Editing a minibinder against an anti-sigma factor

The target was an anti-sigma factor from Paenibacillus sabuli, possibly a single domain of it.

Target sequence: MDDQNAQLNAQVADLKQQLAISAPTDATGPLQVENVVSLDAGTADIVARGLATIVIDSAGTHLIIQAEQLPALQNEEAFQVWLLKDGQPASAGTFLTHDGTGALYHTIAAAESEYDTIAITLEPDAQGNEPRGPIVLSAPLTSA

Starting binder: SNLSEEEAKELIKEIIEFLKRELEYVKELKEAKEKGEPYKVNFSKEDLEKEIKILTENIKALEELLKQ

Here is the predicted structure of the unmutated complex.
């Protein structure tokens, strides 16, 4: 497992270098990765981690969330993703977990505000319009 | 931390695969709930149906993104 992970990381790095030297077929295409951000736990008691990938195309901004080692959900609980601008949260949707992992896809229209923070909270249900539970993962965003 | 378009497409393919596994899991939970079988999580039937719809739509959207 550890040897495979190290080899995969080296292969990804090598592939990125090869693509930078070669003329990429999609360098000028409609799909463009804007940012890839590591989501970090807010406290030492939370071991969860995640990745937020932001992709831009002609339809808008696509947010792709992957998380692992999330706390187990009980009752009607769900995780909810928030995009924040100057402290004002907008919901990017909710997701459930399987074996501590979860993922979410959300599209932001091109006319929407640029956000400065992404956060994932553990919510008592999937119906909230503002954060009500603890932050389990978060990261600042840097907008172009 | 910027990925090439090819690297981004490979990442999106991995996410699609993960979402398909989650969709199958949520369908299993819904079937178990319909049979009256208890499970550790107690999601309502409505929430499970909503999640199935969301996952199905998200998988389709990501697959469309790969076509571009």

Every structure and outcome here was computed, and none was measured in an assay.

The first mutant changed the binder's glutamate 5 to asparagine, tyrosine 25 to serine and glutamate 51 to alanine. These helical residues had touched the target's Leu31, His98 and Leu96, respectively. With the edits in place, predicted engagement was worse than for the starting design, which remained the running best. No reliable pose emerged, though the smaller side chains may have given up useful surface.

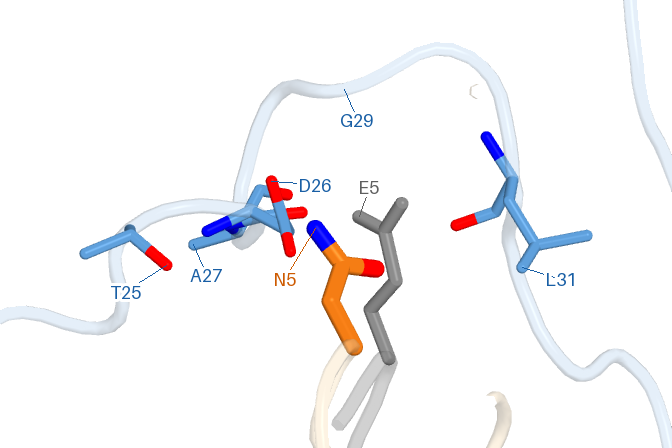
Glutamate 5 to asparagine near the target's Leu31, with the old side chain gray, the new one orange and target residues blue. Dashes in these pictures mark polar contacts in a single prediction; the text follows the consensus of the predictions, so the two can differ.

Next came leucine 3 to methionine, in the binder's opening loop, where leucine had rested against the target's Val33 and Val36. Predicted binding stayed put, and the edit was not kept. Methionine only grazed Val33, and the binder's Gln68 lost its hydrogen bond to the target's Asp57, apparently at little cost.

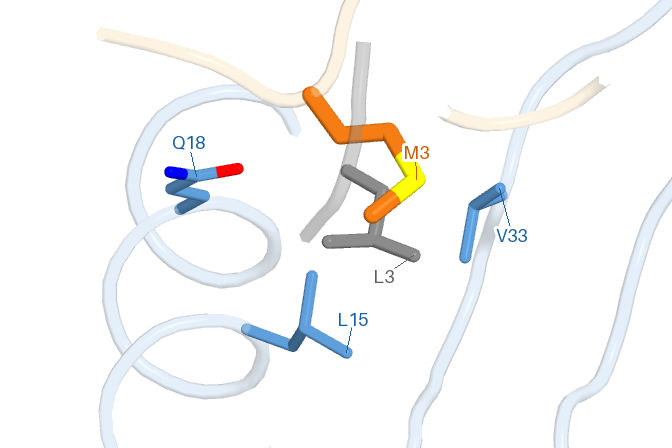
Leucine 3 to methionine, with the target's Leu15, Gln18 and Val33.

Alanine 8 to leucine altered a first-helix residue that had touched the target's Val33. Taken on its own, it appeared to favor binding in the model and was carried forward. Leucine reached the target's Leu31 and Val55 as the pose shifted and some other contacts lapsed. It probably filled a hydrophobic patch that alanine was too small to cover.

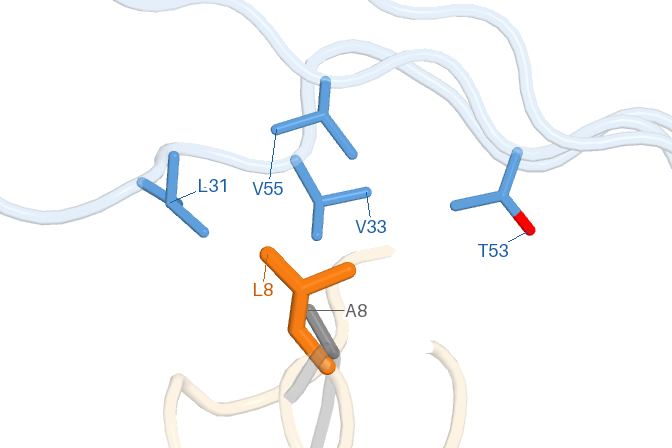
Alanine 8 to leucine, with the target's Leu31, Val33, Thr53 and Val55.

Another mutant combined phenylalanine 18 to leucine, glutamate 22 to leucine and lysine 50 to methionine. On the target, the phenylalanine had covered Thr101, Gly102 and Ala103, the glutamate had met Leu96, and the lysine had brushed Gln127. Predicted engagement was far worse than for the running best. The model found no dependable pose, leaving the cause unclear.

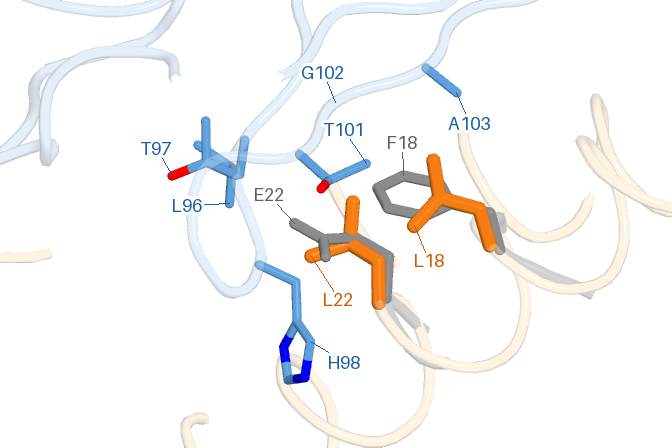
Phenylalanine 18 to leucine and glutamate 22 to leucine, with the target's Leu96, His98 and Thr101 to Ala103.

Leucine 3 to valine, glutamate 14 to arginine and leucine 62 to glutamate came together. The old residues had touched the target's Val33, Gln66 (lightly) and Tyr105, respectively. Predicted binding went down sharply, and the pose was uncertain. Putting a charge against the Tyr105 ring may have been costly, but that edit was not isolated.

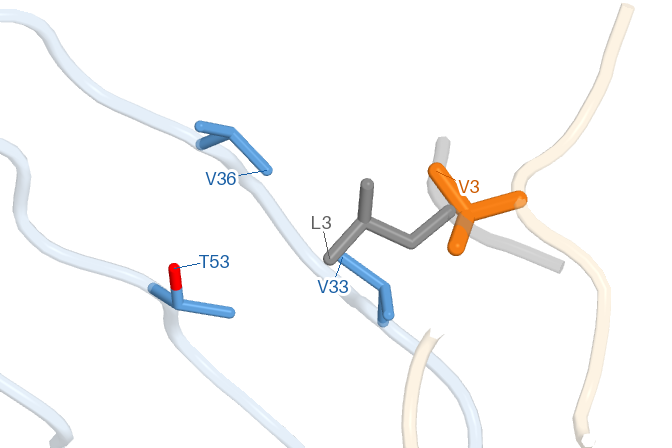
Leucine 3 to valine, with the target's Val33, Val36 and Thr53.

Leucine 65 to isoleucine changed a second-helix residue lying against the target's Leu31 and His62. Alone, it appeared to disfavor binding in the model. Isoleucine kept those contacts and added the target's Tyr105, while the binder's Gln68 left Leu31. Branching close to the backbone may have suited this helical position poorly.

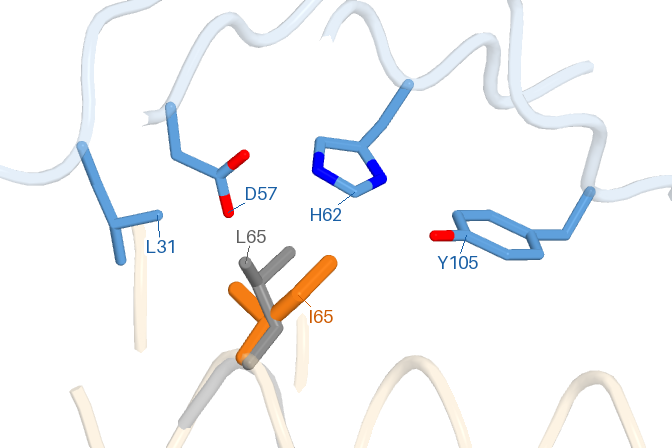
Leucine 65 to isoleucine, with the target's Leu31, His62 and Tyr105.

The next mutant made phenylalanine 18 to threonine and, in the loop between the helices, valine 41 to proline and phenylalanine 43 to leucine. On the target, Phe18 had covered Thr101 to Ala103, Val41 had skimmed Leu73 and Asn75, and Phe43 had met Glu76, Glu77 and Leu96. Predicted engagement was better, making this the running best. In a shifted pose, threonine retained Ala103, proline grazed Asn75, and leucine retained Glu76 and Leu96. The binder's Leu19 also regained Ala103. Shedding bulky rings may have let the binder settle differently, though no single edit could be credited.

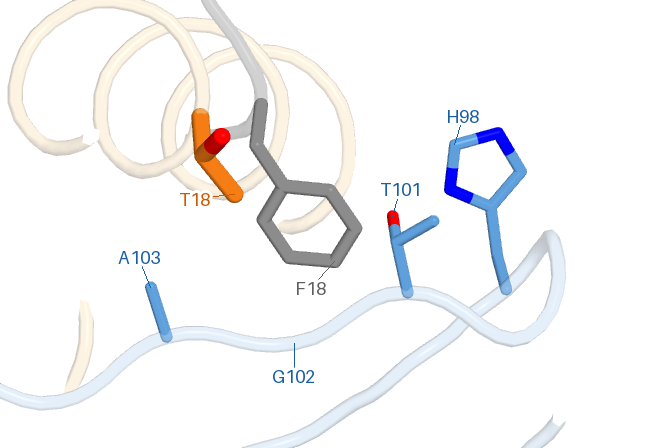
Phenylalanine 18 to threonine, with the target's His98, Thr101, Gly102 and Ala103.

Leucine 3 to methionine returned alongside lysine 40 to glutamate. The leucine had touched the target's Val33, while the lysine, in the connecting loop, had no steady partner. Predicted binding went up, and both edits were kept. Methionine stayed on Val33, and glutamate hydrogen-bonded to the backbone of the target's Asn75. Since methionine had earlier been neutral, this bond was the likelier cause, although the surrounding design had changed.

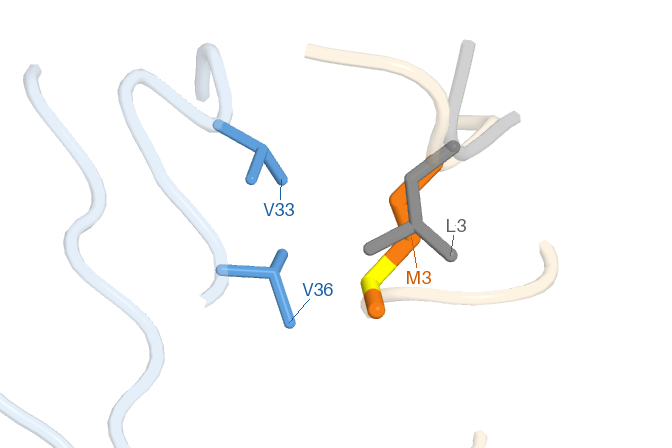
Leucine 3 to methionine, with the target's Val33 and Val36.

Leucine 65 to proline replaced a side chain then touching the target's Leu31, His62 and Tyr105. By itself, it was predicted to disfavor binding. Only the Leu31 contact survived. Proline has little reach and lacks the backbone hydrogen that helices rely on, and either could explain the loss.

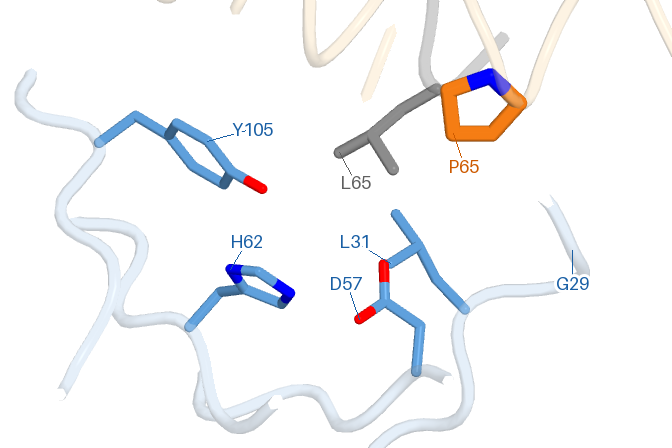
Leucine 65 to proline, with the target's Leu31, His62 and Tyr105.

Serine 1 to alanine was paired with leucine 8 to methionine. The terminal serine had brushed the target's Val33, and the leucine had sat against Leu31, Val33 and Val55. Predicted engagement was far worse than for the running best. Alanine grazed the target's Ala23 and methionine kept leucine's partners, so the contacts did not explain the drop.

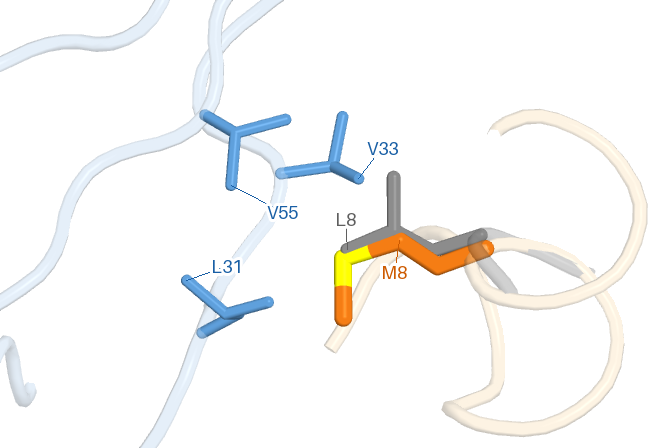
Leucine 8 to methionine, with the target's Leu31, Val33 and Val55.

Tyrosine 25 to lysine and glutamate 40 to asparagine altered the residues that met the target's His98 and the backbone of its Asn75. Predicted binding fell steeply. Lysine still touched His98, but the pose moved and asparagine lay against the target's Glu76 without the old hydrogen bond. The binder's Asn42 also lost its backbone bond to Asn75, suggesting that the connecting loop had loosened its hold.

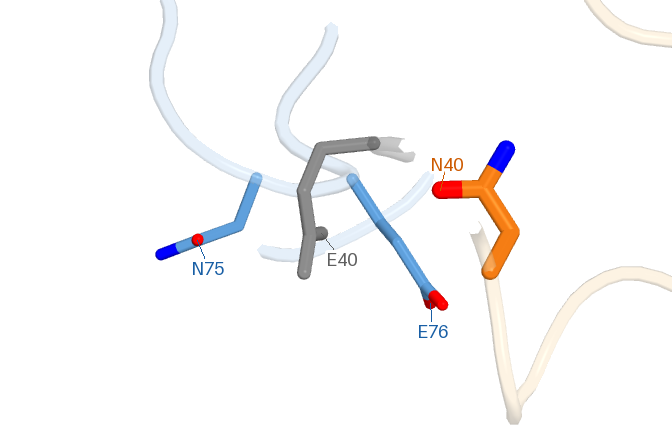
Glutamate 40 to asparagine, with the target's Asn75 and Glu76.

Tyrosine 25 to arginine changed only the first-helix residue resting on the target's His98. On its own, it appeared to disfavor binding in the model. Arginine made just glancing contact. An aromatic ring probably suited the histidine better than a flexible, charged chain did.

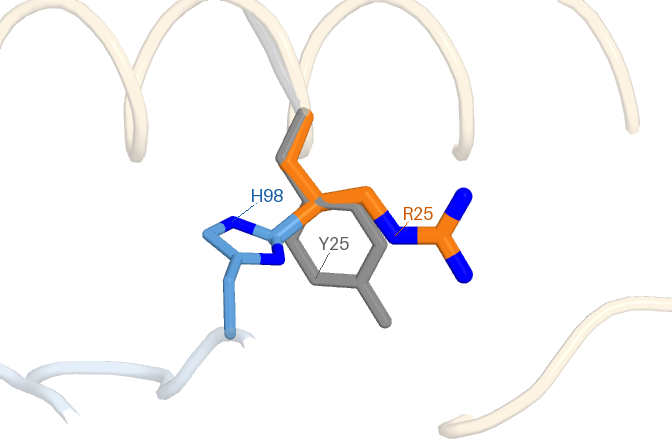
Tyrosine 25 to arginine, with the target's His98.

Leucine 11 to phenylalanine enlarged a first-helix residue that had touched the target's Thr53. With it in place, predicted engagement was better, and the mutant became the running best. The ring extended to the target's Ile64 and Gln66, while the binder's Glu22 gained Gly102 and Ala103 and its Ile15 left Ala103. Broader coverage of the target's strands plausibly helped in this setting.

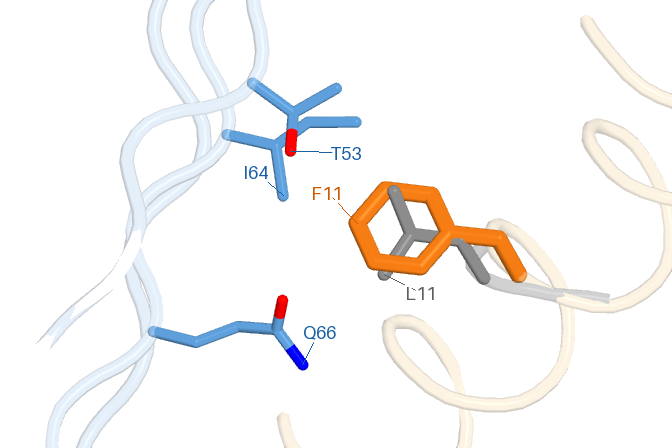
Leucine 11 to phenylalanine, with the target's Thr53, Ile64 and Gln66.

A further mutant joined glutamate 5 to isoleucine, glutamate 51 to arginine and leucine 65 to methionine. Glu5 had no steady partner, Glu51 had hydrogen-bonded to the target's Thr94, and Leu65 had touched its Leu31 and His62. Predicted binding rose, and the set was kept. Isoleucine skimmed the target's Leu31 to Val33, arginine kept the Thr94 bond and reached Leu96, and methionine added Tyr105. The binder's Met3 and Phe11 gained contacts, while its Glu22 left Gly102 and Ala103. Added nonpolar contact may have helped, but the edits' shares were unknown.

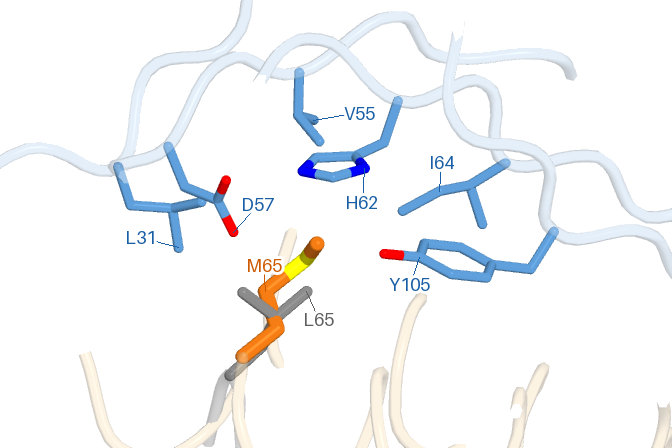
Leucine 65 to methionine, with the target's Leu31, His62 and Tyr105.

Asparagine 2 to histidine changed a loop residue with no lasting target contact. Taken alone, it appeared binding-neutral in the model and was not kept. Histidine found no partner either. The binder's Arg21 lost its salt bridge to the target's Asp99, suggesting that this pairing mattered little.

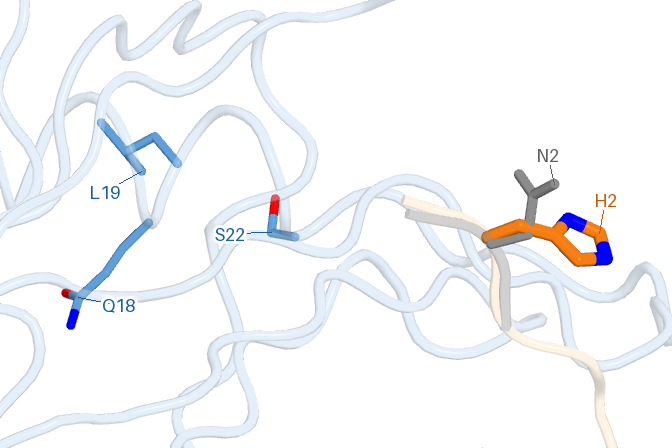
Asparagine 2 to histidine, with the target's Gln18, Leu19 and Ser22.

Glutamate 6 to proline accompanied arginine 21 to aspartate, both in the first helix. The glutamate had no steady contact, and the arginine had paired with the target's Asp99. Predicted engagement matched the running best, which stayed unchanged. Proline found no partner, while aspartate met the target's His98 and the binder's Tyr25 left it. The salt bridge again looked dispensable.

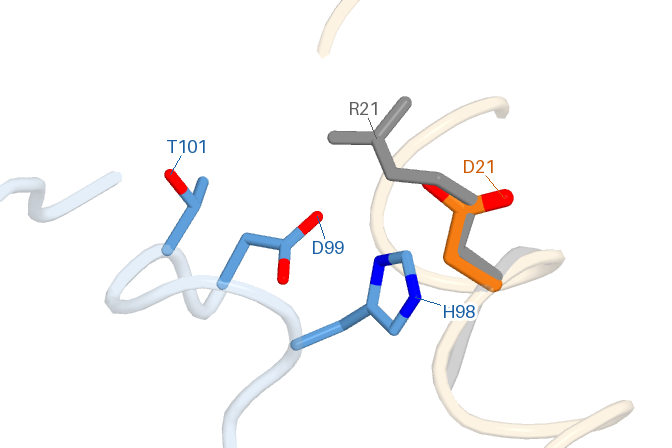
Arginine 21 to aspartate, with the target's His98, Asp99 and Thr101.

Phenylalanine 11 to leucine and glutamate 40 to lysine restored starting residues. The ring had spanned the target's Leu51, Thr53, Ile64 and Gln66, and the glutamate had bonded to the Asn75 backbone. Predicted binding stayed about level, and the running best stood. Leucine kept only Gln66, and lysine had no steady partner. A new hydrogen bond from the binder's Glu14 to Gln66 may have compensated, though its Thr18 lost one there. Earlier gains evidently depended on context.

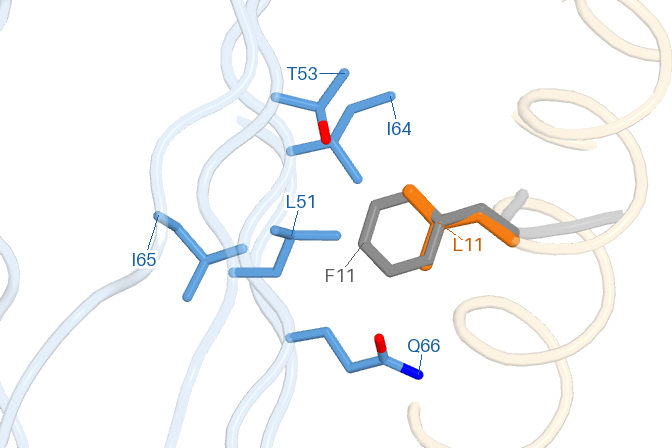
Phenylalanine 11 to leucine, with the target's Leu51, Thr53, Ile64 and Gln66.

The overall best was the mutant that introduced Ile5, Arg51 and Met65. It also carried Met3, Leu8, Phe11, Thr18, Glu40, Pro41 and Leu43. Its modelled interface was confident, and its predicted binding was far better than at the start.

Final binder: SNMSIEELKEFIKEIIETLKRELEYVKELKEAKEKGEPYEPNLSKEDLEKRIKILTENIKALEEMLKQ

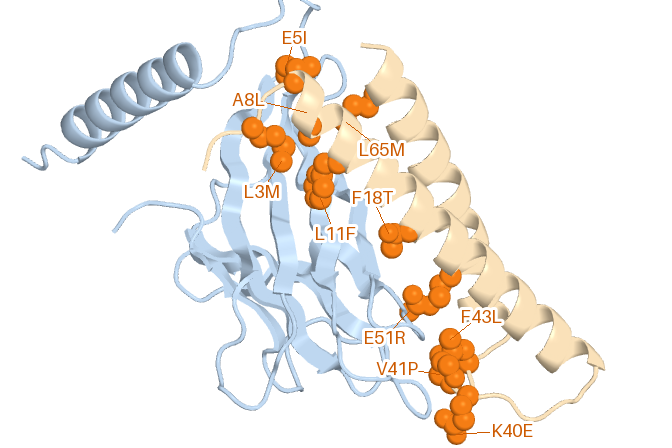
The final complex, with the target pale blue, the binder pale orange and side chains differing from the start as orange spheres.

The predictions favored hydrophobic coverage of the target's strands. Single edits supported leucine at binder position 8, against Leu31, Val33 and Val55, and phenylalanine at 11, against Thr53 and Ile64, although the ring was not essential. The target's Tyr105 was met by the binder's Asn58, Ala61, Leu62 and Met65. Position 65 suited leucine or methionine, with isoleucine and proline best avoided.

Along the target's loops, the predictions favored the binder's Tyr25 over arginine beside His98. Support for a small Thr18 near Thr101 to Ala103, Glu40 bonding to Asn75, Leu43 beside Leu96 and Arg51 bonding to Thr94 came only from combined edits. So did the warnings against methionine at 8, asparagine at 40 and a charge at 62. The models placed little value on a salt bridge to the target's Asp99.